Designing a minibinder against a bacterial addiction module killer protein

Our target is an addiction module killer protein, the toxin of a bacterial toxin–antitoxin pair.

Target sequence: MEISFEKDYLRELFYEGKTSDRHHRYQPEIVKRYIRVINILESVEKPVDLFRFRSLHYEKLIGDKVGLESVRVNKQYRVEFKSQPSGEITICRIIDLSNHYK

The site is largely helical and rich in positive charge, from Arg33, Arg36, Arg52, Arg54, Arg72 and Lys75. Val48, Phe51 and Phe53 add nonpolar surface, and Ser55 offers hydrogen bonds.

We start from this 91-residue minibinder: GEEEKEIYEEFVKEAFAVIADLLEEHGVDADEMVEKLVDGKATVEEYELLISLLEEGKSKAKDPEDAAILDAAEEDFAAQAEDKAEEEAEQ

Structure prediction before any mutation:
């Protein structure tokens, strides 16, 4: 899918492996897993293809987060995103690297 | 649901078809292993064996599409193995 980042820290983590945003400091292991997850999201054509990656635990969120989708980074963190078809491509907008306990 | 399970199962079977000879050489029953993976019952040791066979299959693959299938399966199995090992260490 074609990736866009809603927040600067998400883009910085992916392209630079770090961010200057002190509210989004993650251990290097988490950043490495995040980058891997974004690369997988970029590699697939559509959200249903994410079910090939059992480790991602792809799901559509409900309740207060209805309209968001998520994939697992580890037991603590998930990537939240919105996918939207745009002609022949799907846009994947990365929203947050969020704590799983919410 | 059942659609998610079928998509995963089909992908695993596709990867195993590429490395069928390697699975046989190592005494791995492909149908039994697919069932274990789909049911989430594979052990860390079973994941590690499969990863090693996927890597060997990638090094021998002549079709770029086959190599991509094996690489995707290996990456996912590695992530599942890490998660399972963490889960076991917490017990």
């Amino acid at each position: 899918m074609e990736i866009s980042f809603e927040k600067d820290y998400l883009r910085e983590l992916f392209y630079e492996g770090k961010t200057s945003d002190r509210h989004h400091r993650y251990q290097p292991e988490i950043v490495k897993r995040y980058i891997r997850v974004i690369n997988i999201l970029e590699s697939v054509e559509k959200p249903v293809d994410l079910f090939r990656f059992r480790s991602l635990h792809y799901e559509k969120l409900i309740g207060d987060k209805v309209g968001l989708e998520s994939v697992r980074v580890n037991k603590q963190y998930r990537v939240e995103f919105k996918s939207q078809p745009s002609g022949e491509i799907t846009i994947c907008r990365i929203i947050d690297l969020s704590n799983h306990y919410k | 649901g059942e659609e998610e399970k079928e998509i995963y199962e089909e992908f695993v079977k596709e990867a195993f078809a590429v490395i069928a000879d390697l699975l046989e050489e190592h005494g791995v029953d492909a149908d039994e292993m697919v069932e274990k993976l789909v049911d989430g019952k594979a052990t860390v040791e079973e994941y590690e064996l499969l990863i090693s066979l996927l890597e060997e299959g990638k090094s021998k693959a002549k079709d770029p599409e086959d190599a991509a299938i094996l690489d995707a399966a290996e990456e996912d199995f590695a992530a599942q193995a890490e998660d399972k090992a963490e889960e076991e260490a917490e017990q």

It meets the target with helices 1, 2 and 4. Nothing here is measured: the structures are predicted, and a computed score for the interface decides each outcome. Every change is in the binder, and each mutant is compared with the parent, the best design so far. Changes carry forward only when a mutant becomes the parent.

1. We begin with Ile7Met, Val38Thr, Ala79Arg and Asp83Phe, and predicted binding is greatly reduced. The mutant cannot be placed reliably on the target. In the parent's helix 4, Asp83 forms salt bridges with target Arg33 and Arg72, and Ala79 lies near target Arg36. Removing an acid and adding an arginine plausibly suits this positive patch poorly, but the four changes share the result.

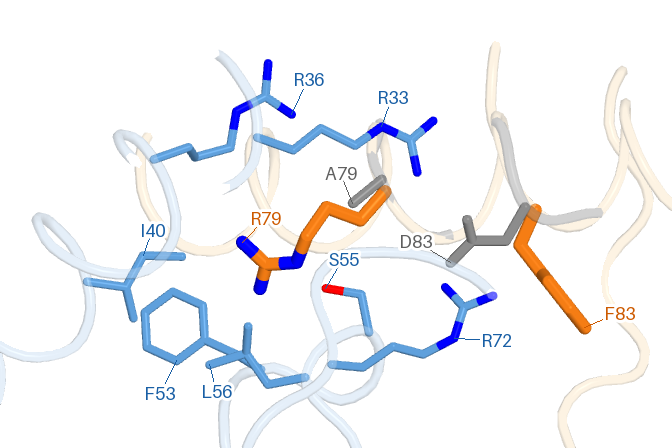
Asp83Phe and Ala79Arg are laid onto the parent's pose near target Arg33, Arg36 and Arg72, with old side chains gray, new ones orange and target residues blue. Here and below, any dashes link polar atoms that lie close in one sampled model; some don't hold up in repeat predictions, and the text doesn't count them.

2. Ile7Tyr, Phe11Trp, Ala72Trp and Glu82Trp give a mutant far inferior by the score. The original residues meet target Phe51, Arg52, Phe53 and Arg33, respectively. The larger rings may crowd the interface, though we have no trustworthy complex to inspect.

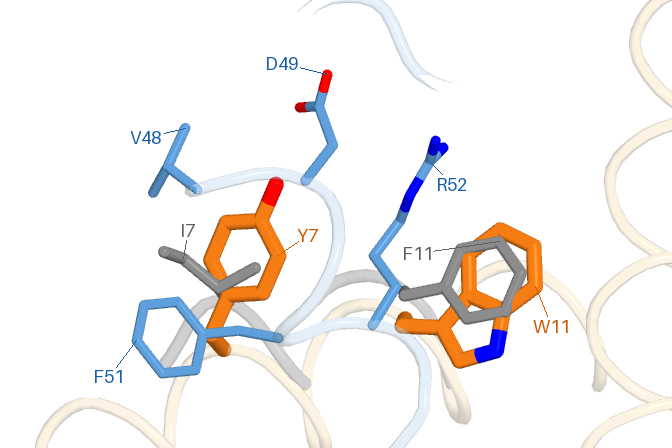
Ile7Tyr and Phe11Trp appear beside target Val48, Phe51 and Arg52.

3. With Asp39Tyr, in helix 2, predicted binding is essentially unchanged, and we keep the parent. Either side chain only grazes target Arg54, suggesting that this position contributes little.

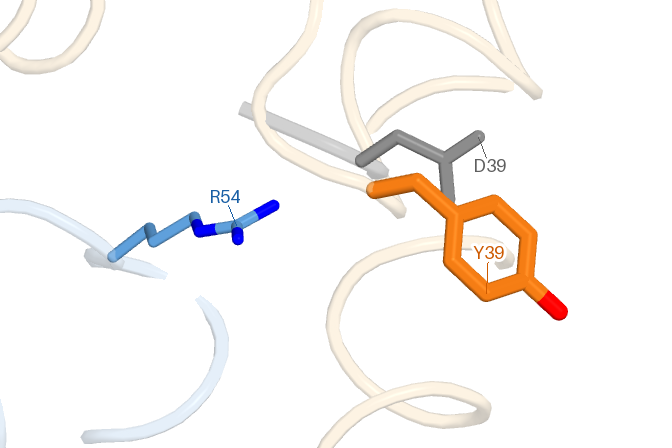
Asp39Tyr is shown with target Arg54.

4. Glu75Gln, in helix 4, is superior by the score and becomes the parent. The glutamate rests against target Ile40, whereas the glutamine only brushes Ile40 and Arg36. Elsewhere, binder Ile7 gains contact with target Arg52. Removing a negative charge helps even on this positive target, perhaps by letting the binder settle differently.

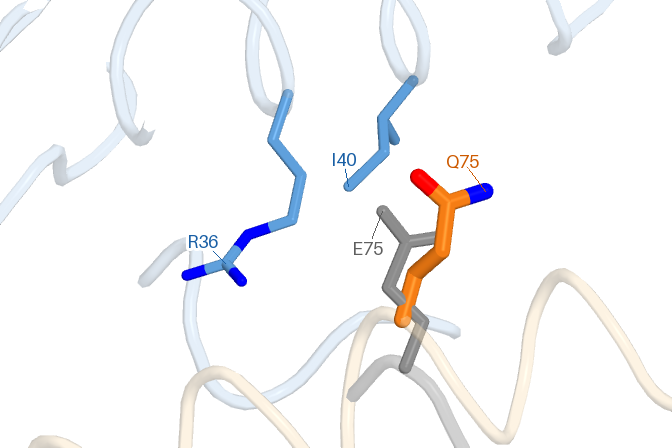
Glu75Gln sits beside target Arg36 and Ile40.

5. Next come Glu4Tyr, Asp39Glu, Asp76Tyr and Glu86Tyr, and predicted binding is sharply reduced, with no dependable placement. In the parent, Asp76 of helix 4 lies against target Phe53 and hydrogen-bonds to the Ser55 side chain and the backbone of Arg54 and Ser55. Tyrosine is unlikely to reproduce that compact network. The mutant also replaces Glu4, on target Phe51, and Glu86, paired with target Arg33, so the cause is not isolated.

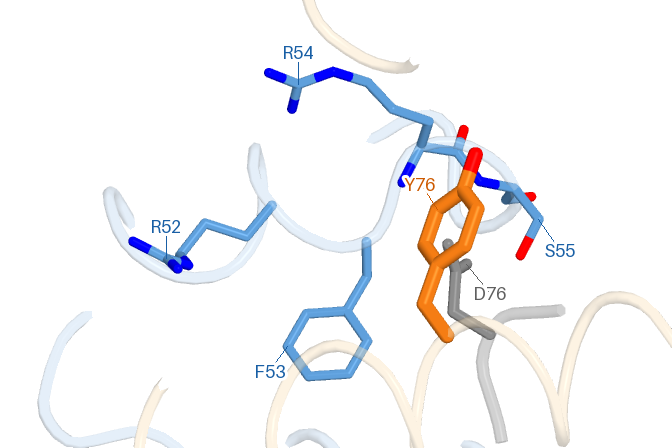
Asp76Tyr is drawn with target Arg52, Phe53, Arg54 and Ser55.

6. The pair Ala79Trp and Glu86Leu is far inferior by the score. Where alanine skims target Arg36 and Ser55, tryptophan presses against both and reaches Arg33, Val37, Leu56 and Val73. Meanwhile, binder position 86 loses its salt bridge to Arg33, and binder Ile7 leaves target Arg52. The ring may be too bulky, or the lost acid may outweigh the added packing.

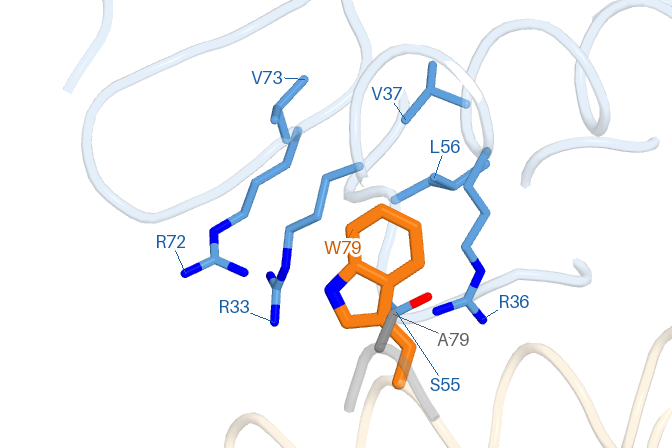
Ala79Trp appears among target Arg33, Arg36, Val37, Ser55, Leu56 and Val73.

7. When we combine Lys13Glu, Ala17Ser, Gln75Glu and Glu90Ala, predicted binding is greatly reduced. The first two, in helix 1, make no lasting target contact. The restored Glu75 pairs with target Arg36, which binder Glu82 gives up, and Ala90 cannot keep the salt bridge to target Lys75. The reversal at 75 probably costs something, and the missing acid at 90 may add to it.

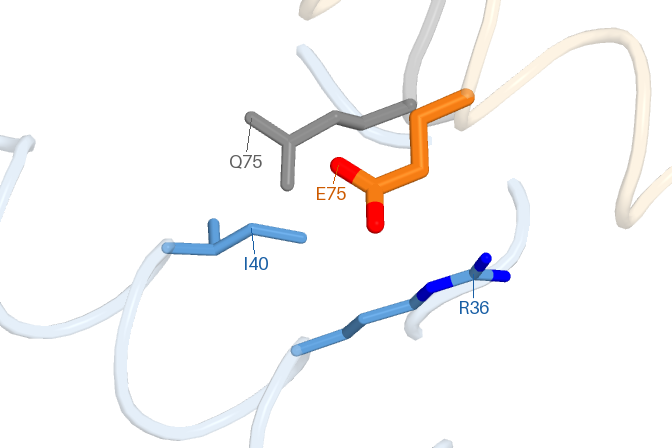
Gln75Glu is shown with target Arg36 and Ile40.

8. Ala72Val with Glu86Gln, both in helix 4, proves far inferior by the score. Valine keeps alanine's contact with target Phe53, but glutamine loses the salt bridge to target Arg33, and binder Ile7 slips off target Arg52. As in mutant 6, the acid at 86 is a suspect, though again it does not change alone.

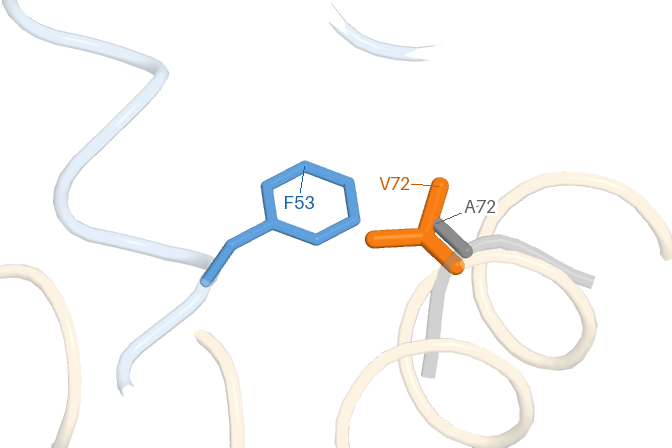
Ala72Val lies next to target Phe53.

9. For Tyr8Phe plus Glu90Lys, predicted binding is strongly reduced. In helix 1, phenylalanine still lies against target Arg54. At the end of helix 4, lysine gives up the salt bridge to target Lys75 and could repel it. That seems the likelier cause, although the missing hydroxyl may also matter.

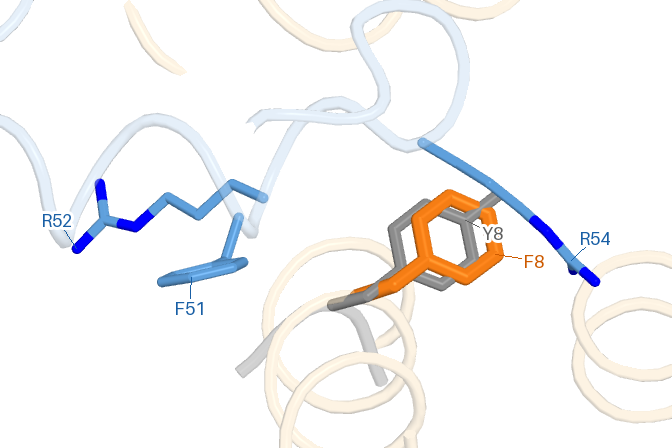
Tyr8Phe is drawn with target Phe51, Arg52 and Arg54.

10. The mutant carrying Lys60Arg, Gln75Glu, Ala81Lys and Ala89Glu is far inferior by the score. Only position 75 touches the target: Glu75 again pairs with target Arg36, while binder Glu82 loses that partner. This fits a preference for glutamine, but the contacts do not explain so large a drop.

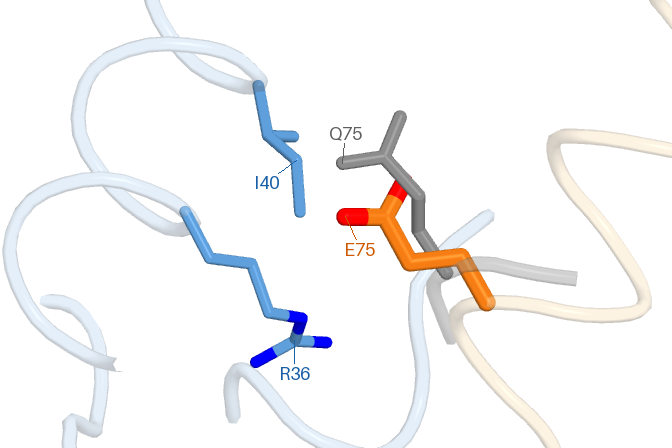
Target Arg36 and Ile40 accompany the Gln75Glu change.

11. Now take Phe11Tyr, Leu37Tyr, Gln75Leu and Asp83Tyr: predicted binding is greatly reduced, and no convincing complex emerges. As in mutant 1, a ring replaces the acid that bridges target Arg33 and Arg72. That is a plausible cause, but all three contacting helices change at once.

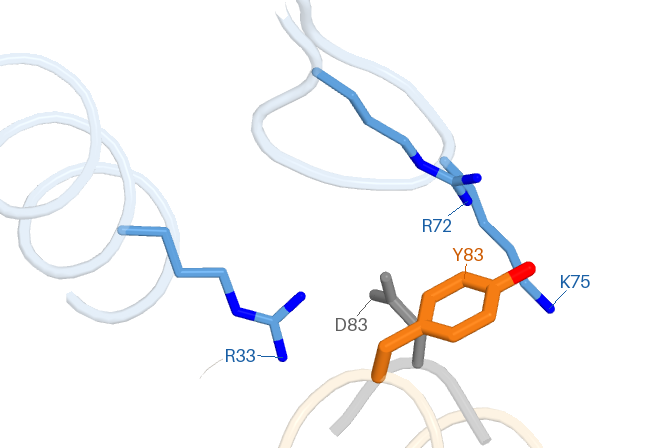
Asp83Tyr appears with target Arg33, Arg72 and Lys75.

12. With Glu2Pro, Lys5Arg, Ala79Val and Lys84Leu, predicted binding is improved, and all four pass into the new parent. Only Val79 touches the target, nestling against Arg36 and Ser55, which alanine hardly reaches. Binder Asp76 gains a salt bridge to Arg36 as Glu82 loses one, Glu86 switches from target Arg33 to Lys75, and Ala72 leaves target Phe53. Valine may fill a space too small for tryptophan, though its companions could help indirectly.

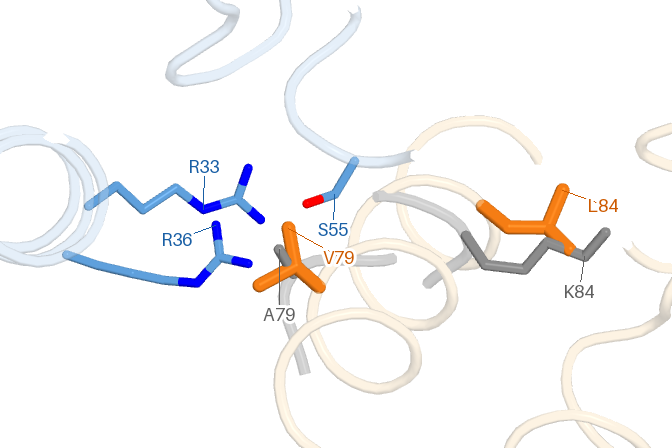
Ala79Val and Lys84Leu are shown with target Arg33, Arg36 and Ser55.

13. Phe11Val and Asp21Gly, both in helix 1, make a mutant superior by the score, which becomes the parent. Valine keeps phenylalanine's contact with target Arg52, and position 21 stays clear of the target. A smaller side chain may fit Arg52 more comfortably, but the contacts do not tell us which change helps.

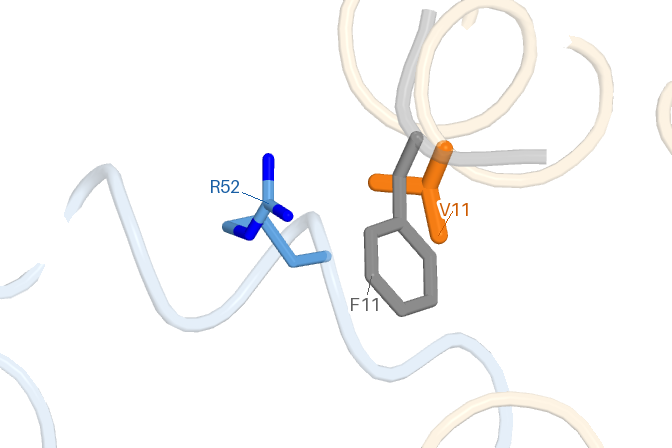
Phe11Val sits beside target Arg52.

14. Ile7Val together with Asp83Gln is far inferior by the score. Val7 still touches target Phe51 and Arg52. Gln83 trades the salt bridges with target Arg33 and Arg72 for packing against Arg72 and hydrogen bonds to His57 and the Ser55 backbone. Binder Glu86 also loses target Lys75, while Glu3 and Glu4 gain contacts with target Phe51 and Arg54, respectively. The new interactions apparently cannot replace the charge pairs of helix 4.

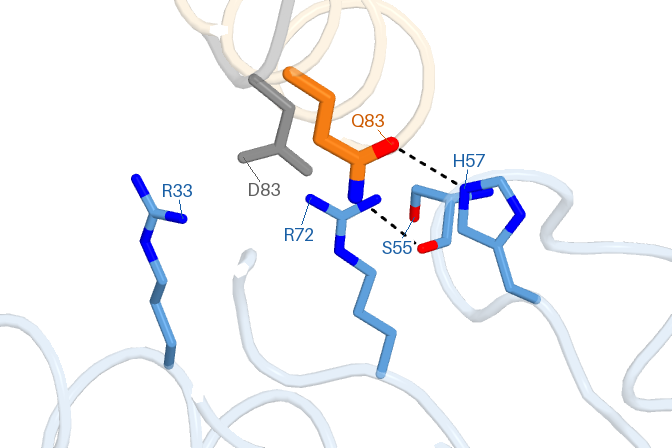
Asp83Gln is drawn among target Arg33, Ser55, His57 and Arg72.

15. After the single change Glu86Pro, predicted binding is sharply reduced. Position 86 loses its packing and salt bridge with target Lys75, and binder Glu90 loses its bridge too. Proline both removes the charge and tends to disrupt a helix, so it may unsettle the end of helix 4.

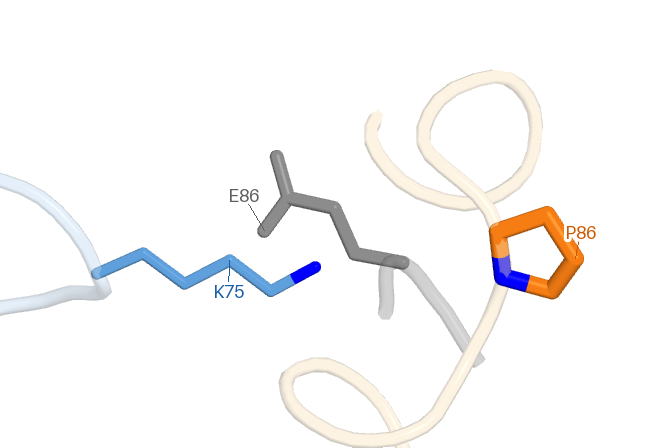
Glu86Pro is shown with target Lys75.

16. Val11Tyr is inferior by the score. Tyrosine still contacts target Arg52, but binder Glu14 loses its salt bridge to that arginine, and binder Glu3 comes away from target Val48. The ring probably displaces helix 1, consistent with the gain when phenylalanine gives way to valine in mutant 13.

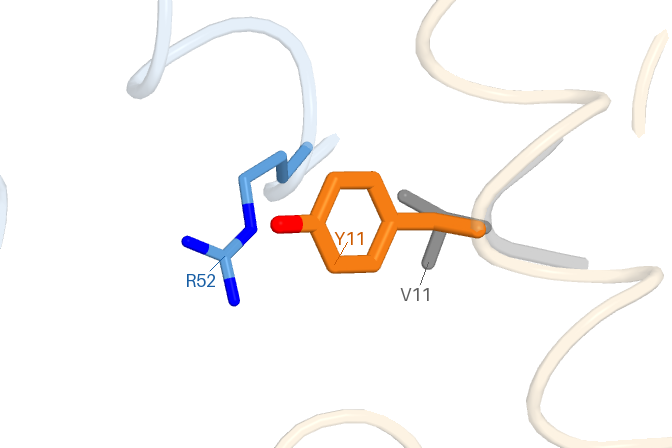
Val11Tyr lies next to target Arg52.

17. With Tyr8Arg, predicted binding is greatly reduced, and the binder's placement becomes uncertain. The parent's tyrosine lies against target Arg54. An aromatic ring is a good neighbor for arginine, whereas a second positive charge would likely be repelled.

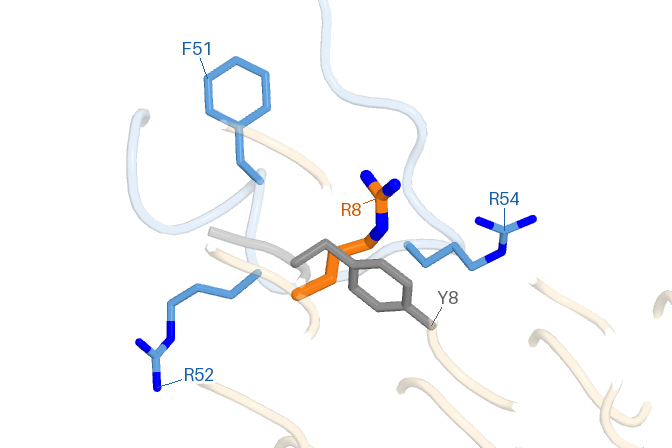
Tyr8Arg appears with target Phe51, Arg52 and Arg54.

18. Tyr8Leu comes out inferior by the score. Leucine keeps contact with target Arg54, and binder Asp76 gains packing against target Ser55, but the backbone hydrogen bond between binder Val38, in helix 2, and Arg54 disappears. Tyrosine may hold that arginine in position better than leucine can.

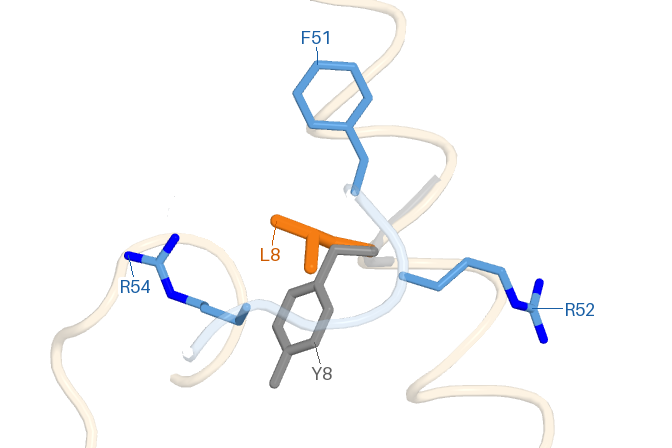
Tyr8Leu is drawn beside target Phe51, Arg52 and Arg54.

The best design overall is mutant 13: GPEEREIYEEVVKEAFAVIAGLLEEHGVDADEMVEKLVDGKATVEEYELLISLLEEGKSKAKDPEDAAILDAAEQDFAVQAEDLAEEEAEQ

It carries Glu2Pro, Lys5Arg, Phe11Val, Asp21Gly, Glu75Gln, Ala79Val and Lys84Leu. It is far superior to the starting design by the score, and its interface is predicted with confidence.

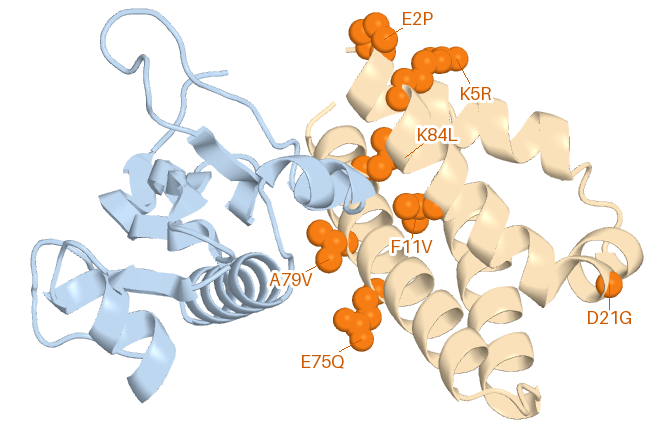
The whole final complex shows the target in pale blue and the binder in pale orange, with side chains that differ from the start as orange spheres.

So what does this target want? The predictions favor a row of acids along binder helix 4: Asp76 for target Arg36 and the hydrogen bonds around Ser55, Glu82 for Arg33, Asp83 for Arg33 and Arg72, and Glu86 and Glu90 for Lys75. Most of that evidence comes from combined changes, so the row is better supported than any one member. Among these acids, the predictions favor neutral glutamine at 75 and, less certainly, valine at 79, beside the untested Gln80, which rests on target Arg54 and Ser55.

In helix 1, they favor Tyr8 against target Arg54 and a compact valine at 11 against target Arg52. Binder Ile7 adds packing against target Phe51 and Arg52, Glu14 pairs with Arg52, and Val38 supplies a backbone hydrogen bond to Arg54 from helix 2. They argue against bulky rings at 11, 76, 79 and 83, positive charges at 8, 79 and 90, proline at 86, and stripping helix 4 of the acids that pair with the target.